The target, a Rieske domain-containing protein from Chlamydiia (possibly just one domain of it): MRTKIALLEDIPVGKARIVSIPGGEEIALFNIEGKILALSNECPHDGGPLGEGTIEDCKVTCPWHGWEFNIATGACTNVEGEEAKRYDIEIENGEIFLVTKT

The starting design, an 85-residue helical minibinder: SRLVAAGAAILERKLEELMEEAERTGDVSKKALRAATQRLHDTYKELVAEFELSPAERKALQQILFGLADELEAHFYEVRRRQQQ

Folding the sequences together gives this model.
Amino acid sequence: MRTKIALLEDIPVGKARIVSIPGGEEIALFNIEGKILALSNECPHDGGPLGEGTIEDCKVTCPWHGWEFNIATGACTNVEGEEAKRYDIEIENGEIFLVTKT
Amino acid sequence: SRLVAAGAAILERKLEELMEEAERTGDVSKKALRAATQRLHDTYKELVAEFELSPAERKALQQILFGLADELEAHFYEVRRRQQQ
């Protein structure tokens, strides 16, 4: 099952966009060298908005406490054992879809 | 730099305000901590714009901000611990 959640044209390379999905969760969509990668917008520490974080290559730094995450894997790189939730994404005809198992 | 030091002082005063508010109200819930952390971060954003900080100055002040956010969190837990005793 897949749900349209954004347009590729709305997310420039090297930038992120926060979108809400059915169920009320927020997802941060990152355009990394033309590929869309998705993490929960809620930092696992205390909910800081990852989609507003500083992006350097494939790393995002949460703006509240400086936790750093690999955007492709969700792994926190400066606090052991922590990770941000990842979401599966497909792109078709400039439209970005959230992919969920049924 | 002078701008980073001035910005740090302003952030420290904001932190003290937020900690005093938590003490006065007794509201140290997760929601209250998130709101207070956002207010501290908003102050940082205003300083970046008002002082027209260079990239290096923004990074330096941001490191200070991260430390202050940790202090705010620690204070909320301290107050909460006292309330449970």
């Amino acid at each position: 099952m897949r749900t349209k959640i954004a347009l590729l044209e709305d997310i420039p390379v090297g930038k992120a966009r926060i979108v809400s999905i059915p169920g009320g969760e927020e997802i941060a969509l990152f355009n990394i060298e033309g590929k869309i990668l998705a993490l929960s917008n809620e930092c696992p520490h205390d909910g800081g908005p990852l989609g507003e974080g500083t992006i350097e290559d494939c790393k995002v730094t949460c703006p509240w406490h400086g936790w750093e995450f690999n955007i492709a894997t969700g792994a926190c790189t400066n606090v052991e054992g922590e990770e941000a939730k990842r979401y599966d994404i497909e792109i078709e005809n400039g439209e970005i879809f959230l992919v969920t198992k049924t | 730099s002078r701008l980073v030091a001035a910005g740090a002082a302003i952030l420290e005063r904001k932190l003290e305000e937020l900690m005093e508010e938590a003490e006065r109200t007794g509201d140290v819930s997760k929601k209250a901590l998130r709101a207070a952390t956002q207010r501290l971060h908003d102050t940082y954003k205003e300083l970046v714009a008002e002082f027209e900080l260079s990239p290096a100055e923004r990074k330096a002040l941001q490191q200070i901000l991260f430390g202050l956010a940790d202090e705010l969190e620690a204070h909320f837990y301290e107050v909460r611990r006292r309330q449970q005793q």

The site was made mostly of target loops, one carrying Glu42, His45 and Asp46, and another carrying Pro63, Trp64 and His65. On the binder's second helix, Arg34, Thr37, Gln38 and His41 gathered around target Trp64. On its third helix, Phe66 lay across the target from Pro63 to Gly66, Ala69 rested against target His65, and Glu73 hydrogen-bonded to target His45. All structures and binding changes described here were computed, not measured.

Trial 1 made the edit Q38R, and predicted binding was about the same. Arginine leaned on target Trp64 as glutamine had, while binder Arg34 lost its packing against that ring and binder Glu73 its packing against target His45. The starting design remained the running best.

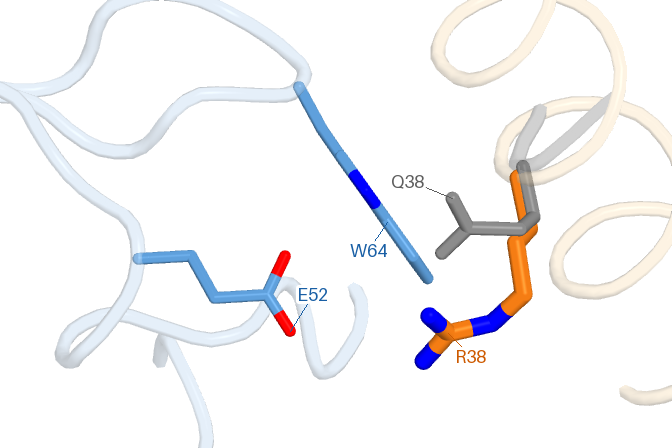
Q38R beside target Glu52 and Trp64, with the old side chain in gray, the new one in orange and the target's residues in blue. In every panel, a dashed line is a polar contact in that particular model; the description keeps to bonds found in a majority of the models.

Trial 2 combined R34K and H41M, and the predicted effect was strongly negative. Binder Arg34 had formed a salt bridge with target Glu42, hydrogen-bonded to the Asp46 backbone and lain against Trp64. Binder His41 had touched target Pro63 and Trp64 and bonded to the Pro63 backbone. The variant could not be placed reliably on the target, so its contacts are unknown, and neither edit can be blamed alone.

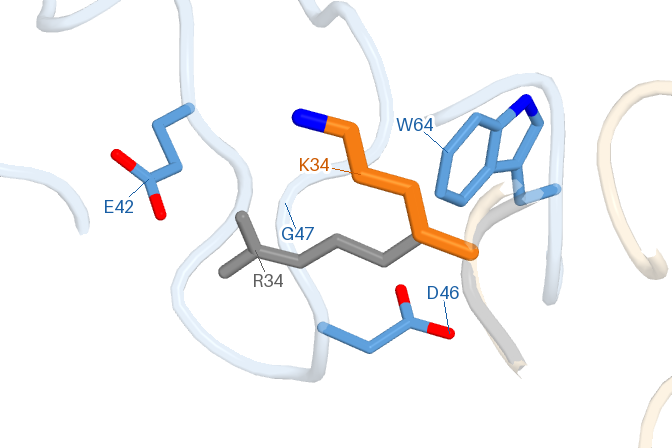
R34K overlaid on the earlier design's pose, near target Glu42, Asp46 and Trp64.

Trial 3 paired R34K with F66L and was computed to be very unfavorable. Again no dependable complex emerged. Lysine keeps arginine's charge but has less reach and fewer hydrogen-bond donors, while leucine lacks the flat ring that had covered target Pro63 to Gly66. Either loss, or both, could have been responsible.

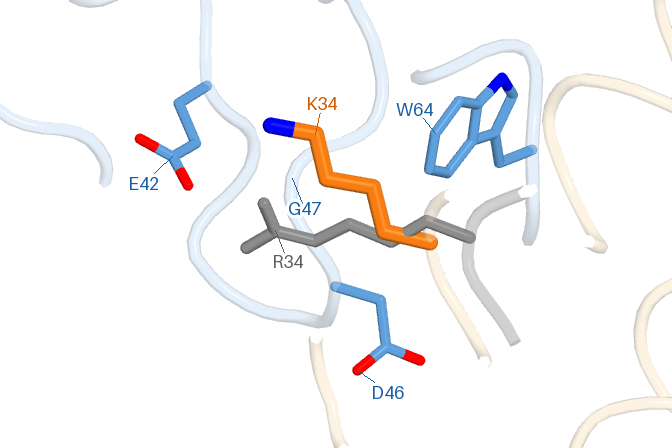
R34K with target Glu42, Asp46, Gly47 and Trp64.

In trial 4, R34M left predicted binding essentially unchanged, and it was not kept. Methionine gave up the salt bridge to target Glu42 and the bond to the Asp46 backbone but still lay against Trp64, and binder Phe66 picked up a contact with target Thr61. This suggests that a long side chain against the tryptophan can serve at position 34 even without a charge.

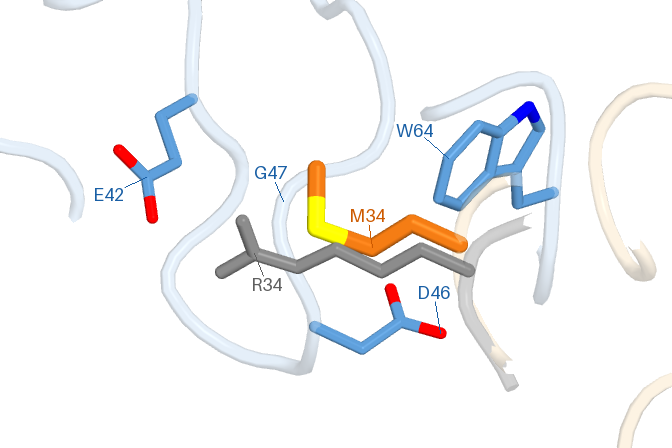
R34M among target Glu42, Asp46, Gly47 and Trp64.

With F66V and E73L together, the design in trial 5 was predicted to bind far more weakly. Valine is much smaller than the ring that had spanned the target's Trp64 loop, and leucine cannot reproduce the hydrogen bond from binder Glu73 to target His45. There was no trustworthy model of the complex, and the two effects could not be separated.

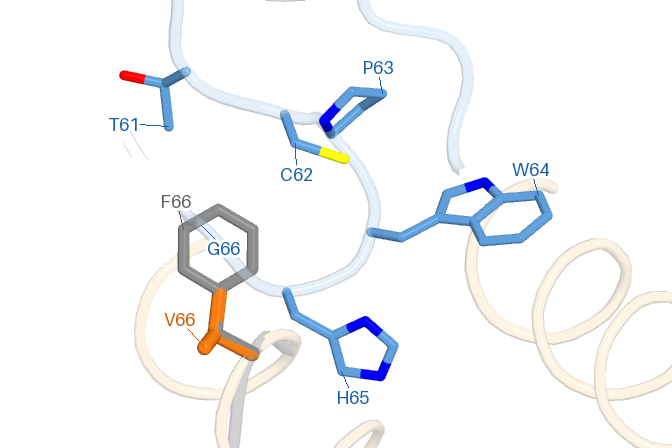
F66V superimposed on the earlier design's pose, beside target Thr61 through Gly66.

Trial 6 tested F66E alone, with a large negative predicted effect. The binder no longer had a well-defined position on the target. Phenylalanine had lain on target Pro63, Trp64, His65 and Gly66, and a carboxylate there would probably lose that packing while also paying to shed its water.

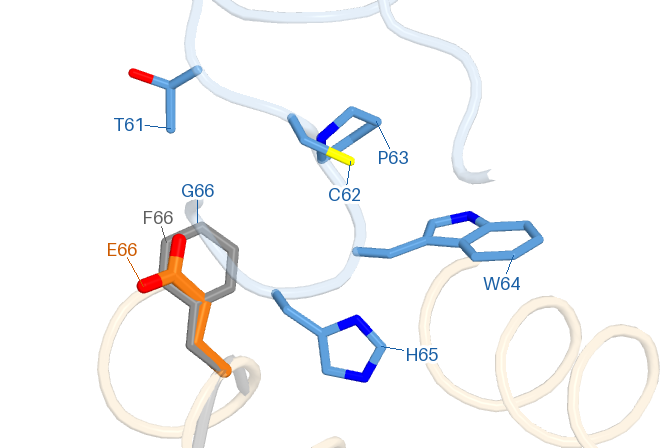
F66E set on the earlier design's pose, with target Pro63, Trp64, His65 and their neighbors.

The edit in trial 7, H41V, was computed to be favorable and was carried forward in a new running best. Valine dropped histidine's hydrogen bond and packing with target Pro63, keeping only the contact with Trp64. Those losses do not explain a gain. Possibly a nonpolar side chain is easier to bury beside the tryptophan than a polar imidazole.

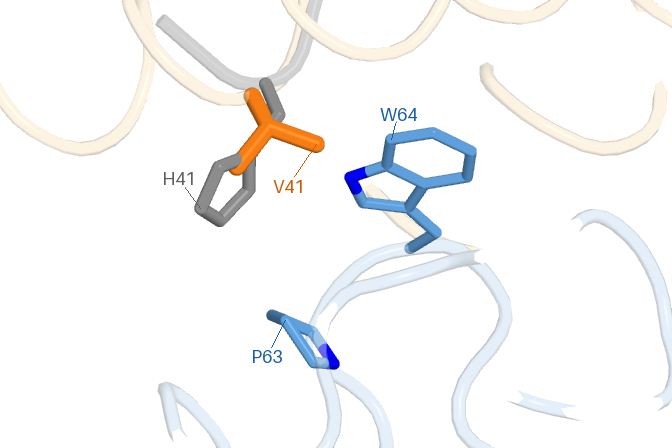
H41V next to target Pro63 and Trp64.

Trial 8 introduced F66I, and the variant was predicted to bind much more weakly. In the running best, binder Phe66 reached target Thr61 as well as Pro63 through Gly66, whereas the isoleucine variant had no convincing bound arrangement. Hydrophobicity alone was apparently insufficient, since a branched aliphatic group cannot offer the broad face of a ring.

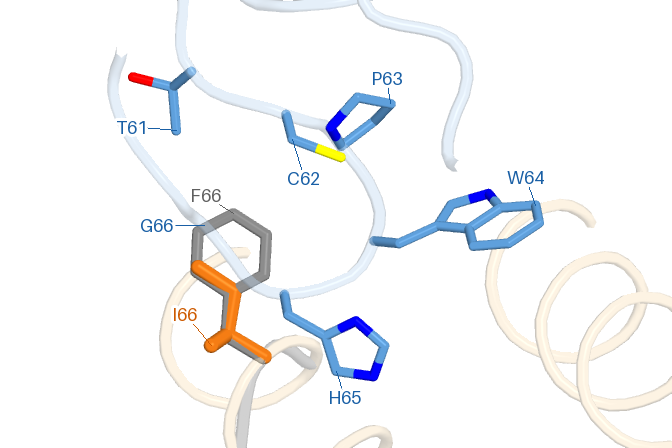
F66I overlaid on the earlier design's pose, facing target Thr61 through Gly66.

For Q38E, in trial 9, the predicted effect was strongly negative. Binder Gln38 by then both touched and hydrogen-bonded to target Trp64, and the glutamate variant could not be positioned with confidence. The two side chains are nearly the same shape, so the likely causes are the loss of the amide donor or the new negative charge facing an already acidic site.

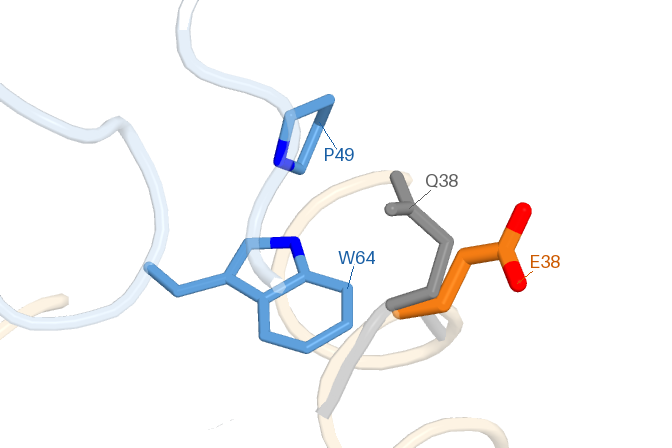
Q38E placed on the earlier design's pose, near target Pro49 and Trp64.

Trial 10, E73S, was computed to be unfavorable. Binder Glu73 had hydrogen-bonded to target His45, although it sat near the like charge of Asp46. Serine bonded to target Asp46 and His65 instead, and binder Tyr77 gained a bond to Asp46. That looks like a good trade on paper, so the contacts do not readily account for the result, unless reaching His45 was worth more than the replacements.

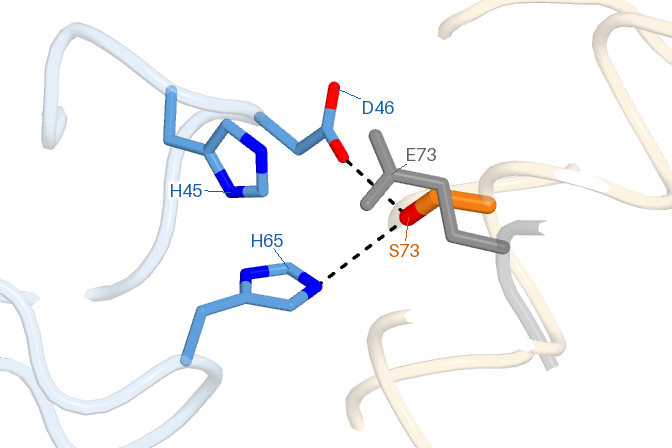
E73S with target His45, Asp46 and His65.

Trial 11 made the edit R34F and was predicted to bind far more weakly. Arginine's links to target Glu42, Asp46 and Trp64 gave way to a complex too uncertain to interpret. Methionine had been tolerated here, albeit in the starting design, so lost charge is probably not the whole reason. A rigid ring may not fit where a flexible chain did.

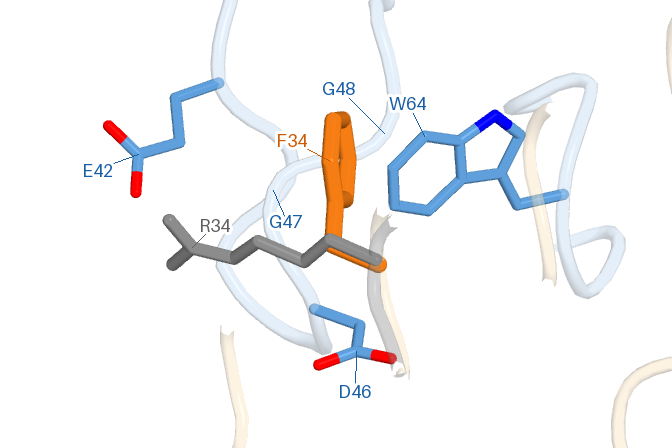
R34F superimposed on the earlier design's pose, beside target Glu42, Asp46 and Trp64.

In trial 12, R34N was computed to be highly unfavorable. No reliable binding mode was found. Asparagine is polar, but it is probably too short either to reach target Glu42 as arginine did or to run alongside Trp64 as both arginine and methionine did.

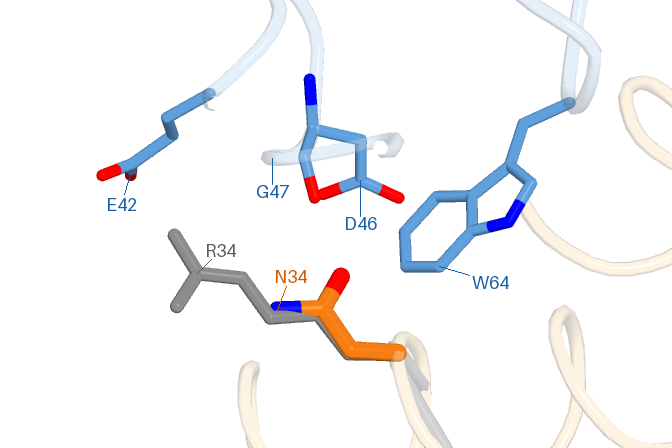
R34N on the earlier design's pose, with target Glu42, Asp46, Gly47 and Trp64.

F66Q followed in trial 13, and its predicted effect was large and negative. The model could not settle on a placement for the binder. Glutamine is neutral, so this result, taken with those for glutamate and isoleucine, points to the missing aromatic surface over the target's Trp64 loop as the common problem.

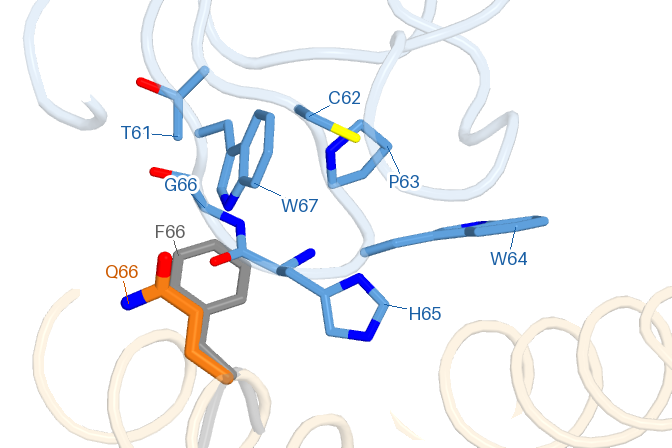
F66Q overlaid on the earlier design's pose, alongside target Thr61 through Trp67.

Trial 14 tested L65Q, which was predicted to bind much more tightly and became the running best. Binder Leu65 had only grazed target Pro63, while glutamine hydrogen-bonded to the backbone of Trp64. Loops often leave backbone groups free for an amide to pair with. The new bond plausibly contributed, though removing a poorly fitting leucine may also have mattered.

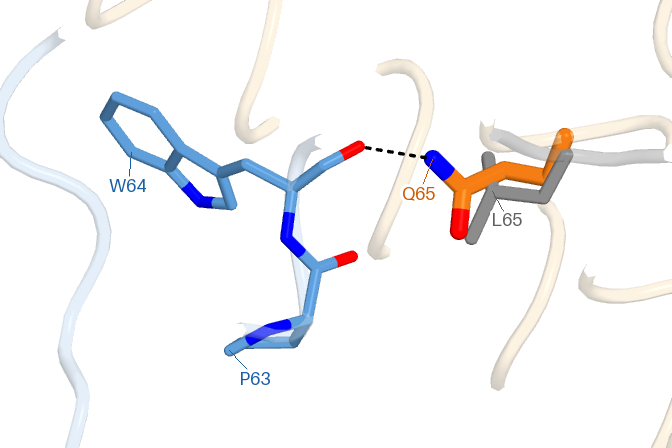
L65Q beside target Pro63 and Trp64.

The edit in trial 15, T37E, was computed to be very unfavorable. Binder Thr37 had simply rested against target Trp64. Glutamate touched target Asp46, Trp64 and His65 and hydrogen-bonded to His65, as did the backbone of binder Ala69. However, it also brought a negative charge close to Asp46, and that repulsion likely outweighed the added contacts.

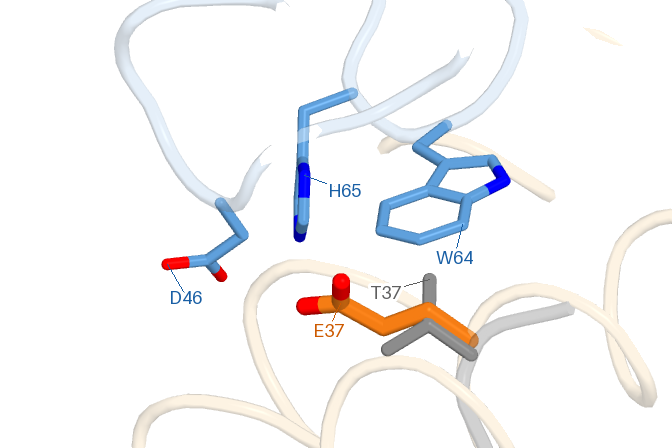
T37E among target Asp46, Trp64 and His65.

Trial 16 combined L33K and V41F. The predicted effect was positive, and both edits joined the running best. Binder Leu33 had scarcely reached target Asp46, whereas lysine formed a salt bridge with it. Binder Val41, which by then touched target Pro63 and Trp64, became a phenylalanine that kept those contacts and extended to Glu52. Binder Gln65 also gained a hydrogen bond to the target's Pro63 backbone. Charge pairing and fuller packing are both reasonable explanations, but neither edit was tested alone.

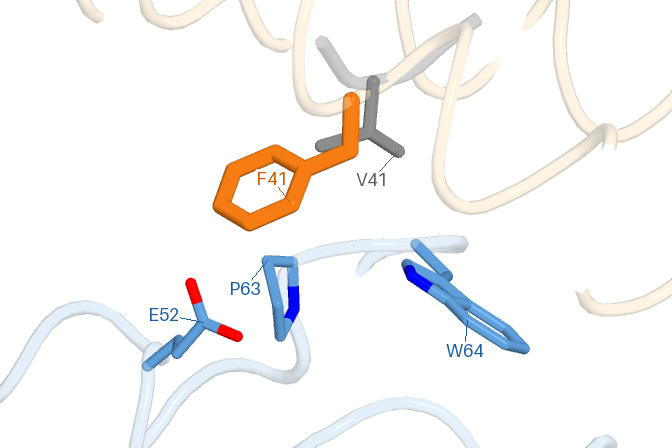
V41F with target Glu52, Pro63 and Trp64.

In trial 17, K33R and Q65I together were computed to be roughly neutral, so the running best stood. Arginine preserved the salt bridge to target Asp46. Isoleucine lost glutamine's bonds to the backbone of target Pro63 and Trp64 and only brushed those residues, and binder Gln38 lost its hydrogen bond to Trp64. Meanwhile, binder Arg34 gained a salt bridge to target Asp46, and binder Gln62 a hydrogen bond to target Thr54. These gains may have offset the losses, or the backbone bonds may have mattered less than they appeared to.

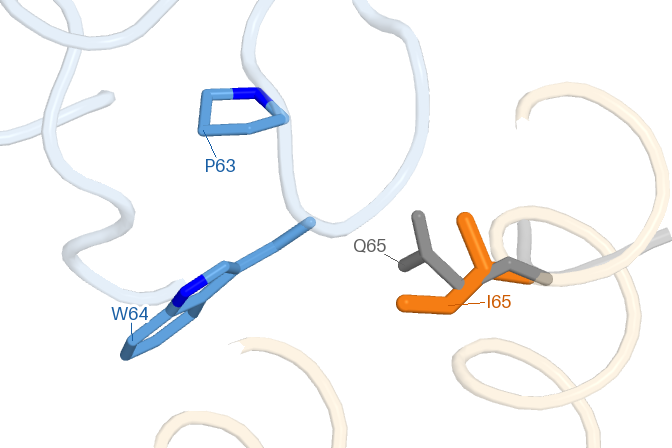
Q65I next to target Pro63 and Trp64.

The best design overall came from trial 16. It differed from the start by L33K, H41F (by way of valine) and L65Q, and it was predicted to bind far more tightly, with a confidently modelled interface.

Its sequence: SRLVAAGAAILERKLEELMEEAERTGDVSKKAKRAATQRLFDTYKELVAEFELSPAERKALQQIQFGLADELEAHFYEVRRRQQQ

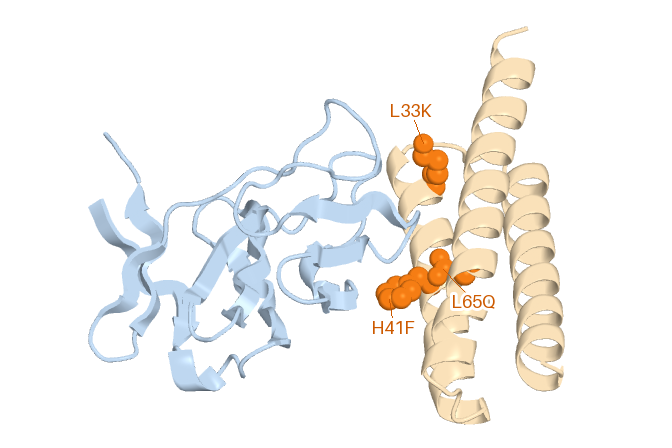
The whole final complex, with the target in pale blue, the binder in pale orange and the side chains that differ from the start as orange spheres.

For this target, the predictions favor a binder that encloses Trp64 and covers the loop around it. The clearest preference is for phenylalanine at binder position 66, where isoleucine, glutamine and glutamate were each very unfavorable. Position 34 suits a long, flexible side chain, either arginine, which also pairs with target Glu42, or methionine, while phenylalanine and asparagine are best avoided. Binder Thr37, Gln38 and a nonpolar residue at 41 complete the packing around the tryptophan, and Ala69 sits against target His65. At binder position 65, glutamine reaching the loop backbone is favored over leucine, although isoleucine was tolerated alongside K33R.

Around that core, the predictions favor complementing the target's acidic residues: in the best design, binder Lys33, Arg34 and Lys45 paired with target Asp46, Glu42 and Glu52, respectively. They disfavor new glutamates at binder positions 37, 38 and 66, even where one adds contacts. The acid worth keeping is binder Glu73, which reached target His45 and was preferred to serine despite lying near Asp46.